Student: The target is an XRE-family HTH domain from a DNA-binding transcriptional regulator of Pilibacter termitis: MDEQLVRKLRVESGISQRKMAEKVFVSRTTYQKFERGEYDPPISFIKRVAEVLQVDYNLLVSSSVRKNDIEKVLTTPLSYHGEELNANEKLKISIFIRLLKGQVSEKDYFLNLLQEA

The starting nanobody, numbered sequentially, is: QVQLQESGGGLVQAGESLRLSCAASGGTISDYTMGWFRQAPGKEREFVASISRSDGSTYAMDFVKGRFTISRDNSKNTLYLQMNSLKPEDTAVYYCAARDDSSGSDGPDDPAYWGQGTQVTVSS

Predicted structure:
């Protein structure tokens, strides 16, 4: 559970801890423990928080839980502002993520871009 | 010690409406955040909707949003769930529940006070 992201999104939404606890039907003390990382909540709680914050609950699942693999997501139909991404665009996204993660050197990144001309 | 008693369940056709009531005694419902849960056969109990103690604002889960409305009447010490456009998947035992801010020991699906439940059956 990504408690820091939940706190950030809650504060950005203008929702107090007391108000969030009431919305998701827990005591304020239990909610405060959750945001401090002192409570490992059931998935039902995570889903309620996600709905209040209007995010996919998978974004709130902790980094220790399997997150969606971006390479697998890129094999599905995806759109940007209503326009579907084509295979070439998905490939460029994948390579750029590898660069950001240090899995591809800058040299190899630019060589890949030149080969796609 | 608040005690909760649900009523208003029954058998209805898909697309019809039903209003559940939860009468409270031994405590004042405005002192609690009130909620509705439901449990279908063979499934875990699930949260449906809540009404806030502090300001009376409501929240409903997406699977019932726009169809179910939680409300309360403090003069009658009664919580309501108005259920519209009912579907067969809404078939369940419906429970009202109460929670205050003082409990730090309860889990999110284990509030301090529960009613006994009322059966709602929606036929296709």
């Amino acid at each position: 559970m990504d408690e820091q992201l939940v706190r950030k999104l809650r504060v950005e939404s203008g929702i107090s801890q007391r108000k969030m606890a009431e919305k998701v039907f827990v005591s304020r003390t239990t909610y405060q423990k959750f945001e401090r990382g002192e409570y490992d909540p059931p998935i039902s709680f995570i889903k309620r928080v996600a709905e209040v914050l209007q995010v996919d609950y998978n974004l709130l699942v902790s980094s220790s839980v399997r997150k969606n693999d971006i390479e697998k997501v890129l094999t599905t139909p995806l759109s940007y502002h209503g326009e579907e991404l084509n295979a070439n665009e998905k490939l460029k996204i994948s390579i750029f993520i590898r660069l950001l993660k240090g899995q591809v050197s800058e040299k190899d990144y630019f060589l890949n871009l030149l080969q796609e001309a | 010690q608040v005690q909760l008693q649900e009523s208003g369940g029954g058998l209805v056709q898909a697309g019809e409406s039903l209003r559940l009531s939860c009468a409270a005694s031994g405590g004042t419902i405005s002192d609690y955040t009130m909620g509705w849960f439901r449990q279908a056969p063979g499934k875990e109990r699930e949260f449906v909707a809540s009404i806030s103690r502090s300001d009376g604002s409501t929240y409903a889960m997406d699977f019932v949003k726009g169809r179910f409305t939680i409300s309360r009447d403090n003069s009658k010490n009664t919580l309501y769930l108005q259920m519209n456009s009912l579907k067969p998947e809404d078939t369940a035992v419906y429970y009202c529940a109460a929670r205050d801010d003082s409990s730090g020991s309860d889990g999110p699906d284990d509030p301090a006070y529960w009613g006994q439940g009322t059966q709602v059956t929606v036929s296709s």

Tutor: The structures and binding effects here are all a model's predictions, presumably sensible but not measured.

Student: What does G35R+D109G do to the nanobody?

Tutor: G35 in CDR1 grazes the target's F25, while D109 in CDR3 hydrogen-bonds to the target's S44 and forms a salt bridge with its R48. The variant is predicted to bind far worse, so the parent sequence stays. No reliable pose emerges. Losing the salt bridge or crowding F25 with arginine could be responsible.

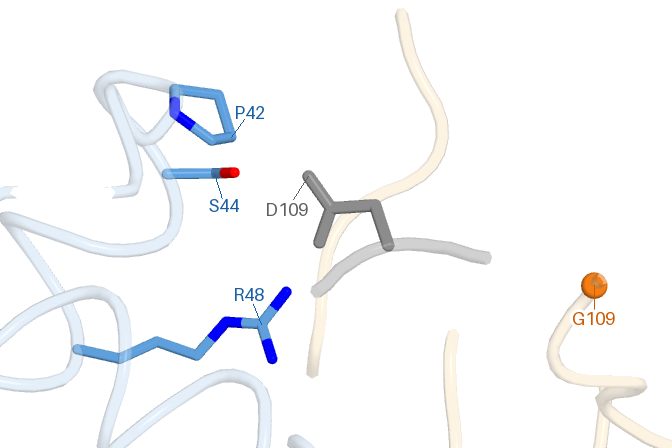
D109G overlaid on the parent pose near target P42, S44 and R48, with old side chains gray, new ones orange and target residues blue. Dashes in these pictures mark polar contacts in a single prediction; the text counts only contacts that most of the models share.

Student: And T33P+R53T+G104N?

Tutor: T33 in CDR1 rests on the target's E22 and F25, R53 in CDR2 sits near its like-charged R18, and G104 in CDR3 skims its S27, T29, T30 and K33. Together the mutations are predicted to improve binding greatly, and this becomes the parent sequence. The new residues hardly touch the target, though the binder's S50 now meets target F25 and the E22 backbone. Relief of repulsion from R18 may help, but no mutation is tested alone.

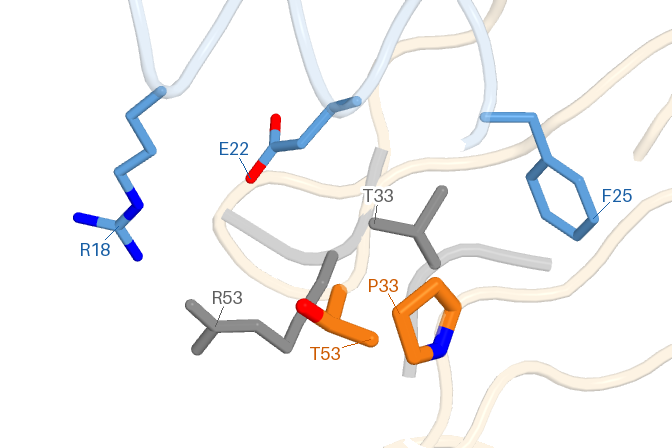
T33P+R53T beside target R18, E22 and F25.

Student: What about S54F+S57R?

Tutor: These CDR2 serines hydrogen-bond to the target, S54 to E22 and S57 to K19. The pair is expected to reduce affinity sharply, and the pose is uncertain. Phenylalanine cannot make serine's bond, and arginine probably suits the target's nearby lysines poorly.

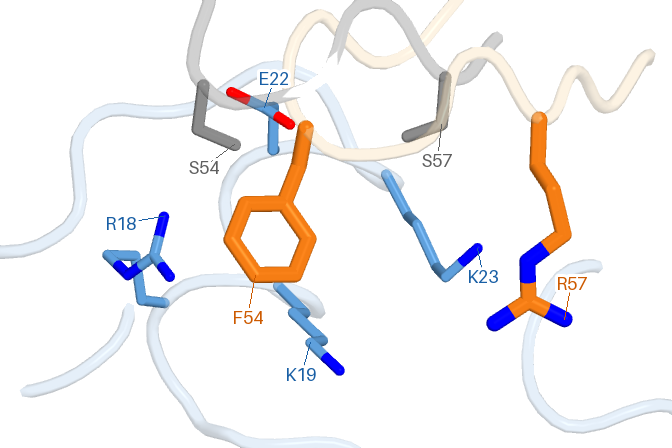
S54F+S57R with target R18, K19, E22 and K23.

Student: How does S52D+P108Y fare?

Tutor: S52 in CDR2 hydrogen-bonds to the target's E22. P108 in CDR3 lies against the target's V26, P42 and F45, its backbone bonding to R48. This variant is predicted to bind much worse. D52 forms salt bridges with target R18 and K19, and Y108 reaches a wider patch, including F34 and Y39. However, D52 also sits against the negative E22, and the binder's S54 and Y59 lose hydrogen bonds, which may outweigh the gains.

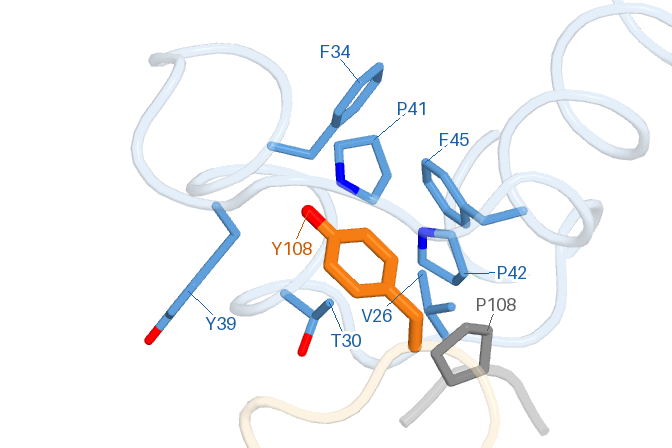
P108Y among target V26, T30, F34, Y39, P41, P42 and F45.

Student: What happens with P33W+R99I+P108Y?

Tutor: P33 only brushes the target's F25. R99 in CDR3 lies on target F25 and V26 and hydrogen-bonds to the F25 backbone, while P108 occupies its hydrophobic patch. The combination is predicted to impair binding severely. W33 spreads over the target from A21 to R28, but I99 lacks the backbone bond and Y108 has no lasting contact. The larger rings may disturb how the loops sit.

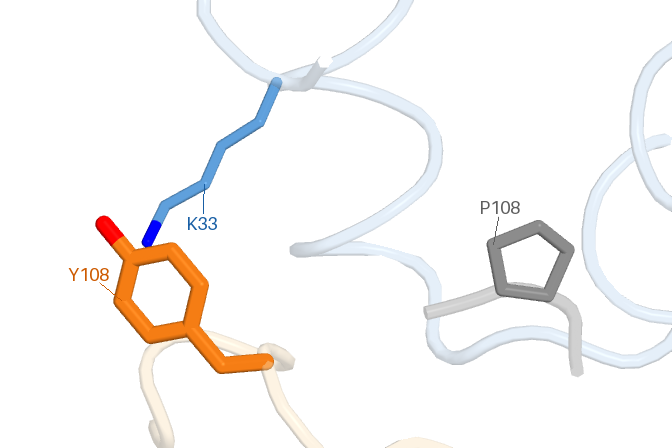
P108Y near target K33, with the parent binder overlaid on the variant's pose.

Student: And N104S+P108W?

Tutor: N104 has no consistent partner, whereas P108 meets the target's V26, P42 and F45. Affinity is expected to fall steeply, with no dependable pose. I suspect tryptophan fits badly where compact proline sits, though the serine's effect isn't separated.

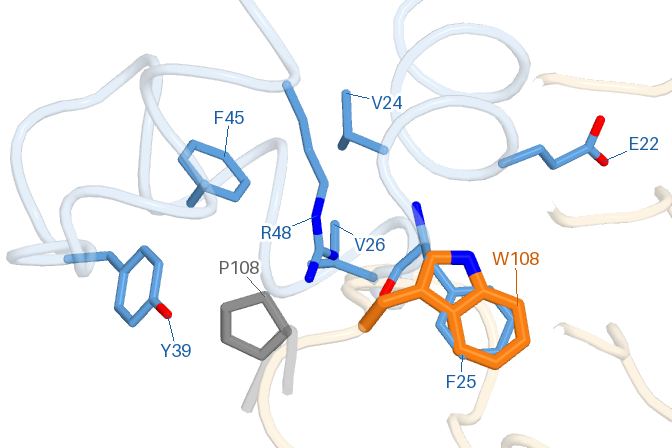
P108W overlaid on the parent pose near target E22, V24, F25, V26, Y39, F45 and R48.

Student: What about S52Y+S57G?

Tutor: S52 bonds to the target's E22, and S57 to its K19. The pair is expected to enhance affinity, and it joins the parent sequence. Y52 lies across target K19, E22 and K23 and hydrogen-bonds to K23, while the binder's S54 adds a backbone bond to E22. G57 makes no steady contact. Tyrosine plausibly suits this helix because its ring covers the side chains' carbon stems while its hydroxyl meets a charged tip. Glycine may make room for it.

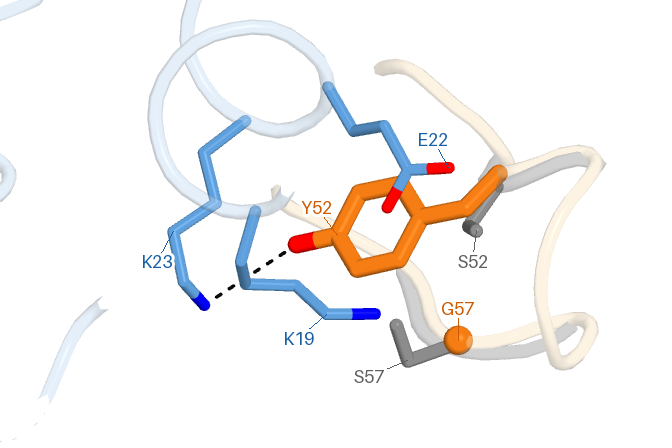
S52Y+S57G against target K19, E22 and K23.

Student: How about Y52V+R99N+P111A?

Tutor: Y52 spans that helix patch, R99 holds the target's F25 and V26, and P111 in CDR3 also touches F25. The variant is predicted to bind far worse than the new parent sequence. V52 loses target K19 and the K23 bond, and N99 loses V26 and the backbone bond, although A111 still meets F25. The shorter side chains probably lack the reach.

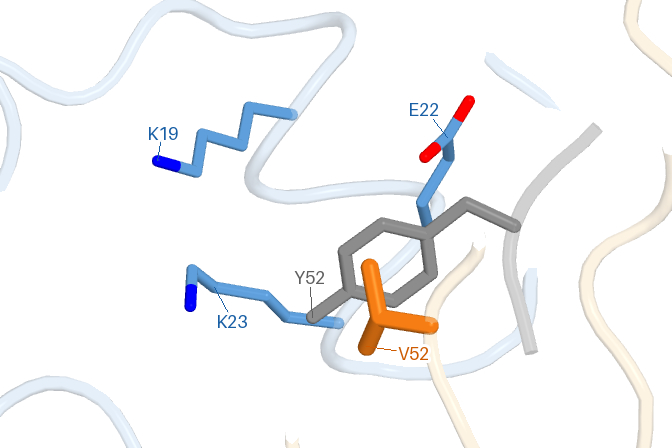
Y52V beside target K19, E22 and K23.

Student: What does P33T+Y52F do?

Tutor: P33 grazes the target's F25, and Y52 both covers the target helix and bonds to its K23. These mutations are predicted to impair binding, so they are dropped. T33 rests on F25, and F52 keeps the ring contacts without the hydrogen bond. That suggests the hydroxyl matters, but undoing the proline could also contribute.

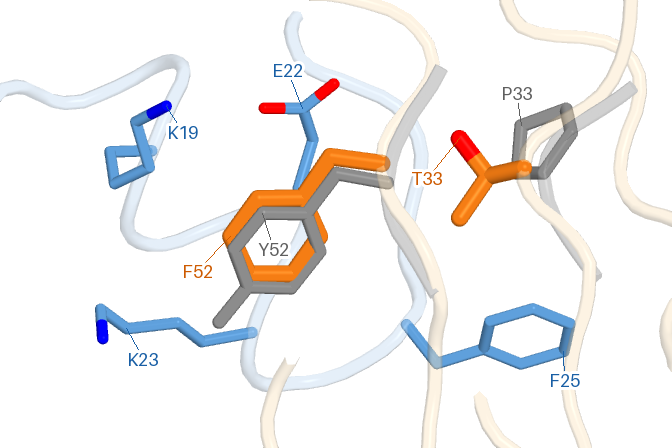
P33T+Y52F with target K19, E22, K23 and F25.

Student: And Y52R+Y59F?

Tutor: Y52 bonds to the target's K23. Y59 in CDR2 touches target K23, E51 and V52 and hydrogen-bonds to E51. The pair is expected to reduce affinity greatly. R52 brings positive charge close to target K19 and K23, while F59 keeps touching E51 and V52 but loses the bond. Repulsion and the missing hydroxyls are both likely costs.

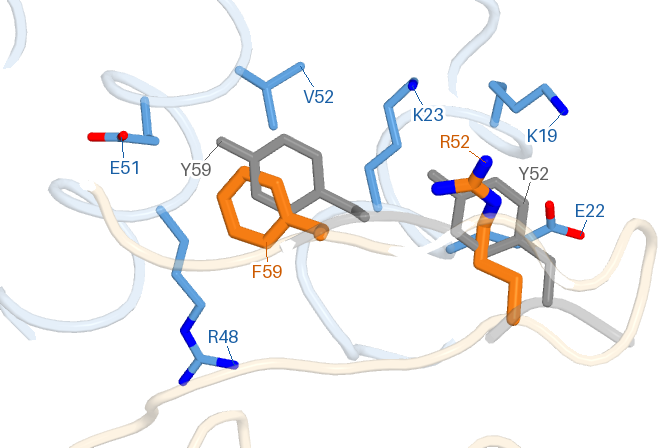
Y52R+Y59F with target K19, E22, K23, R48, E51 and V52.

Student: What about D55A+D109P?

Tutor: D55 in CDR2 forms a salt bridge with the target's K19, though it is also near the negative E22. D109 pairs with target R48 and bonds to S44. Binding is predicted to be much worse, and no convincing pose appears. Removing two salt-bridging aspartates is the likely cause, and proline may also distort CDR3.

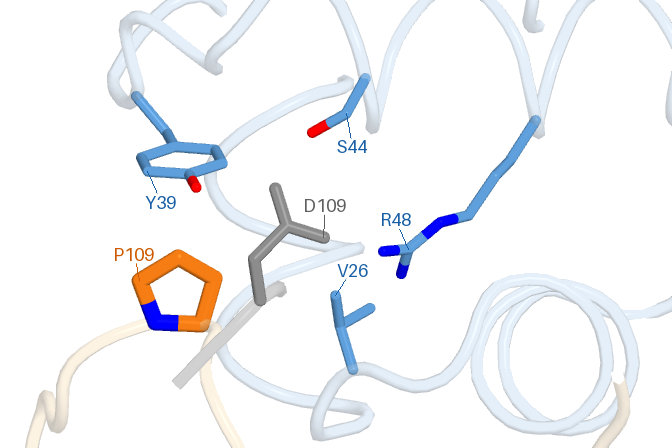
D109P overlaid on the parent pose near target V26, Y39, S44 and R48.

Student: How does Y52D+D101Y fare?

Tutor: Y52 covers the target's K19, E22 and K23, and D101 in CDR3 touches its S27. A large reduction in affinity is expected. The pose is unreliable, so contacts cannot explain it, but aspartate would give up the ring and put negative charge near E22.

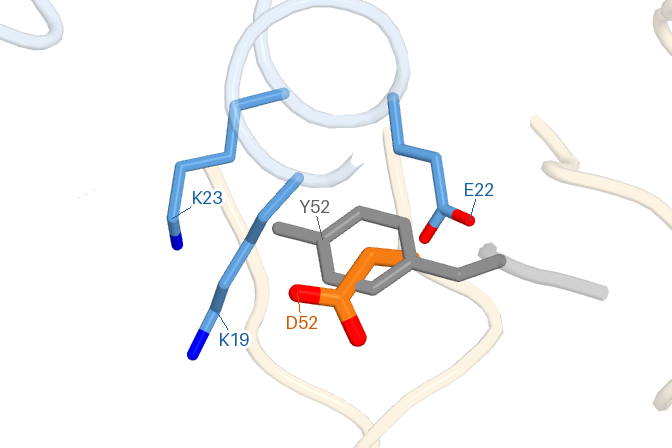
Y52D near target K19, E22 and K23.

Student: And Y52R+Y59S+R99K?

Tutor: Each original side chain hydrogen-bonds to the target: Y52 to K23, Y59 to E51 and R99 to the F25 backbone. The mutations are predicted to impair binding heavily, leaving no trustworthy pose. Losing both tyrosines could be enough, so this says little about lysine at 99.

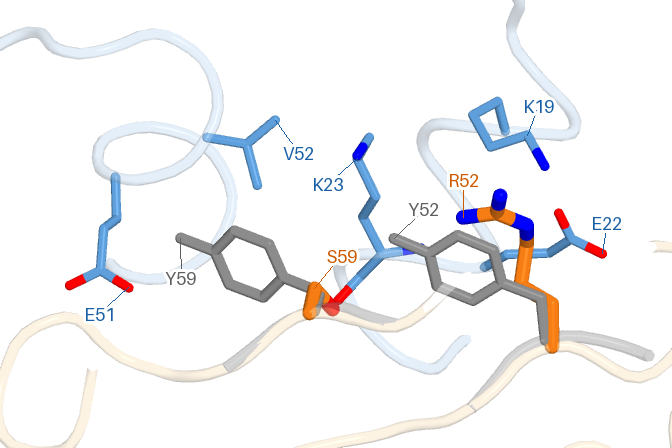
Y52R+Y59S overlaid on the parent pose near target K19, E22, K23, E51 and V52.

Student: What happens with S54R+R99V?

Tutor: S54 now bonds to the target's K19 and E22, and R99 to its F25 backbone. This variant is predicted to bind far worse. R54 trades those bonds for a position near the target's positive R18, and the binder's Y52 loses its K23 bond. V99 touches target F25, V26 and S27 without the backbone bond. Repulsion and lost hydrogen bonds probably combine.

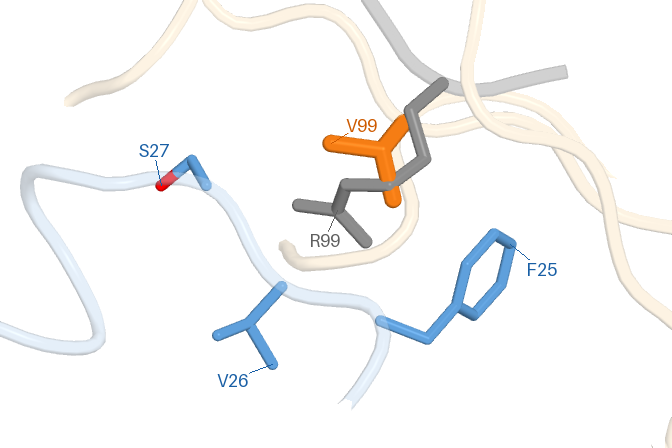
R99V against target F25, V26 and S27.

Student: What about Y52Q+D55N+R99I?

Tutor: Y52 lies on the target helix, D55 pairs with its K19, and R99 holds its F25 and V26. The set is expected to reduce affinity. The pose shifts, with Q52 engaging only target E22, N55 finding no regular partner, and I99 touching F25, V26 and S27. The binder's D106 gains a salt bridge to target K33, apparently too little to offset the losses.

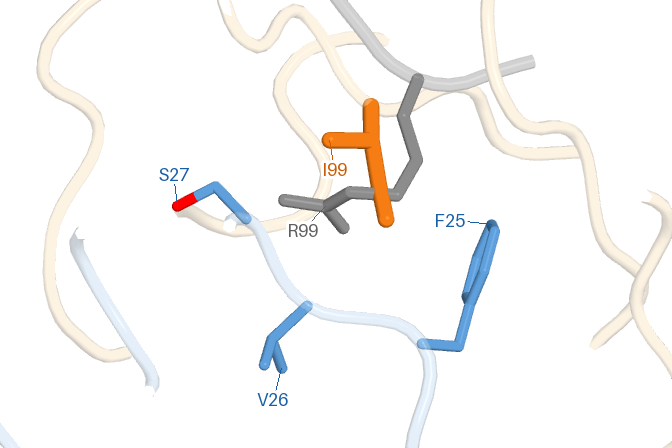
R99I against target F25, V26 and S27.

Student: And Y52F+P108R+P111V?

Tutor: Y52 bonds to the target's K23, P108 sits on its V26, P42 and F45, and P111 touches its F25. Much worse binding is predicted. F52 keeps only the ring contacts, R108 leaves the hydrophobic patch and just skims target T30, and V111 scarcely reaches F25. The binder's D109 also loses its bond to target S44. The two prolines may help hold CDR3 in a shape that fits.

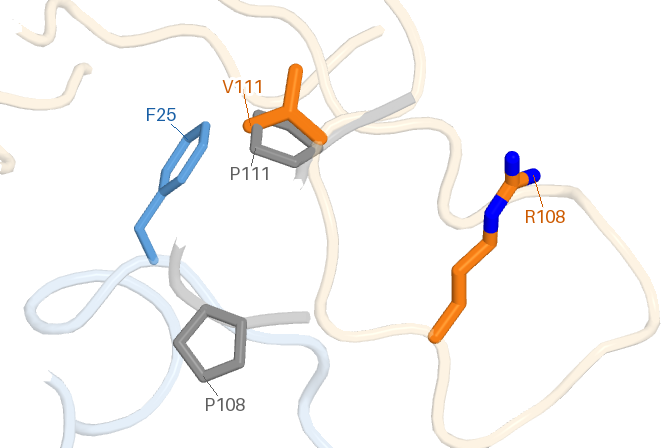
P108R+P111V near target F25, with the parent binder overlaid on the variant's pose.

Student: Which design comes out best?

Tutor: The one carrying T33P+S52Y+R53T+S57G+G104N, which is predicted to bind far better than the start, with a confidently modelled interface: QVQLQESGGGLVQAGESLRLSCAASGGTISDYPMGWFRQAPGKEREFVASIYTSDGGTYAMDFVKGRFTISRDNSKNTLYLQMNSLKPEDTAVYYCAARDDSSNSDGPDDPAYWGQGTQVTVSS

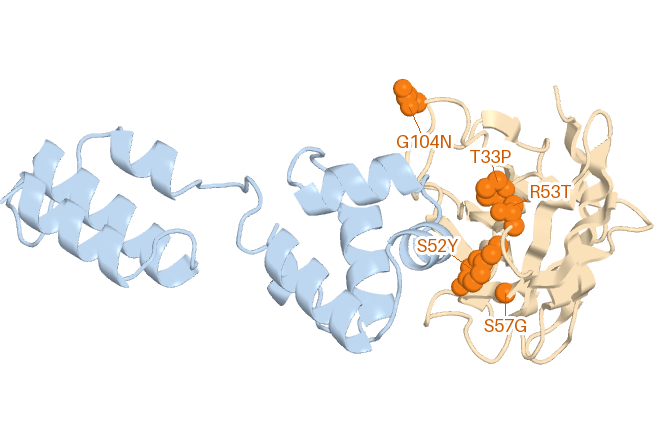
The final complex, with the target pale blue, the binder pale orange and side chains that differ from the start as orange spheres.

Student: So what does this target want from a binder?

Tutor: The predictions favor surrounding the target's F25 with the binder's framework F37 and F47, plus S50, P111 and R99, whose long side chain also bonds to the F25 backbone. Along the target's K19, E22 and K23, they favor tyrosine at binder position 52, a small hydrogen-bonding residue at 54 and aspartate at 55. The binder's Y59 supplies a hydroxyl for target E51, with M61 and D62 alongside. In CDR3, compact P108 suits target V26, P42 and F45, and acidic D109 suits S44 and R48.

They disfavor arginine in CDR2 near the target's R18, K19 and K23, aspartate at binder position 52, bulky residues at 108 and replacing R99. Since every variant combines mutations, these preferences for individual positions remain inferences.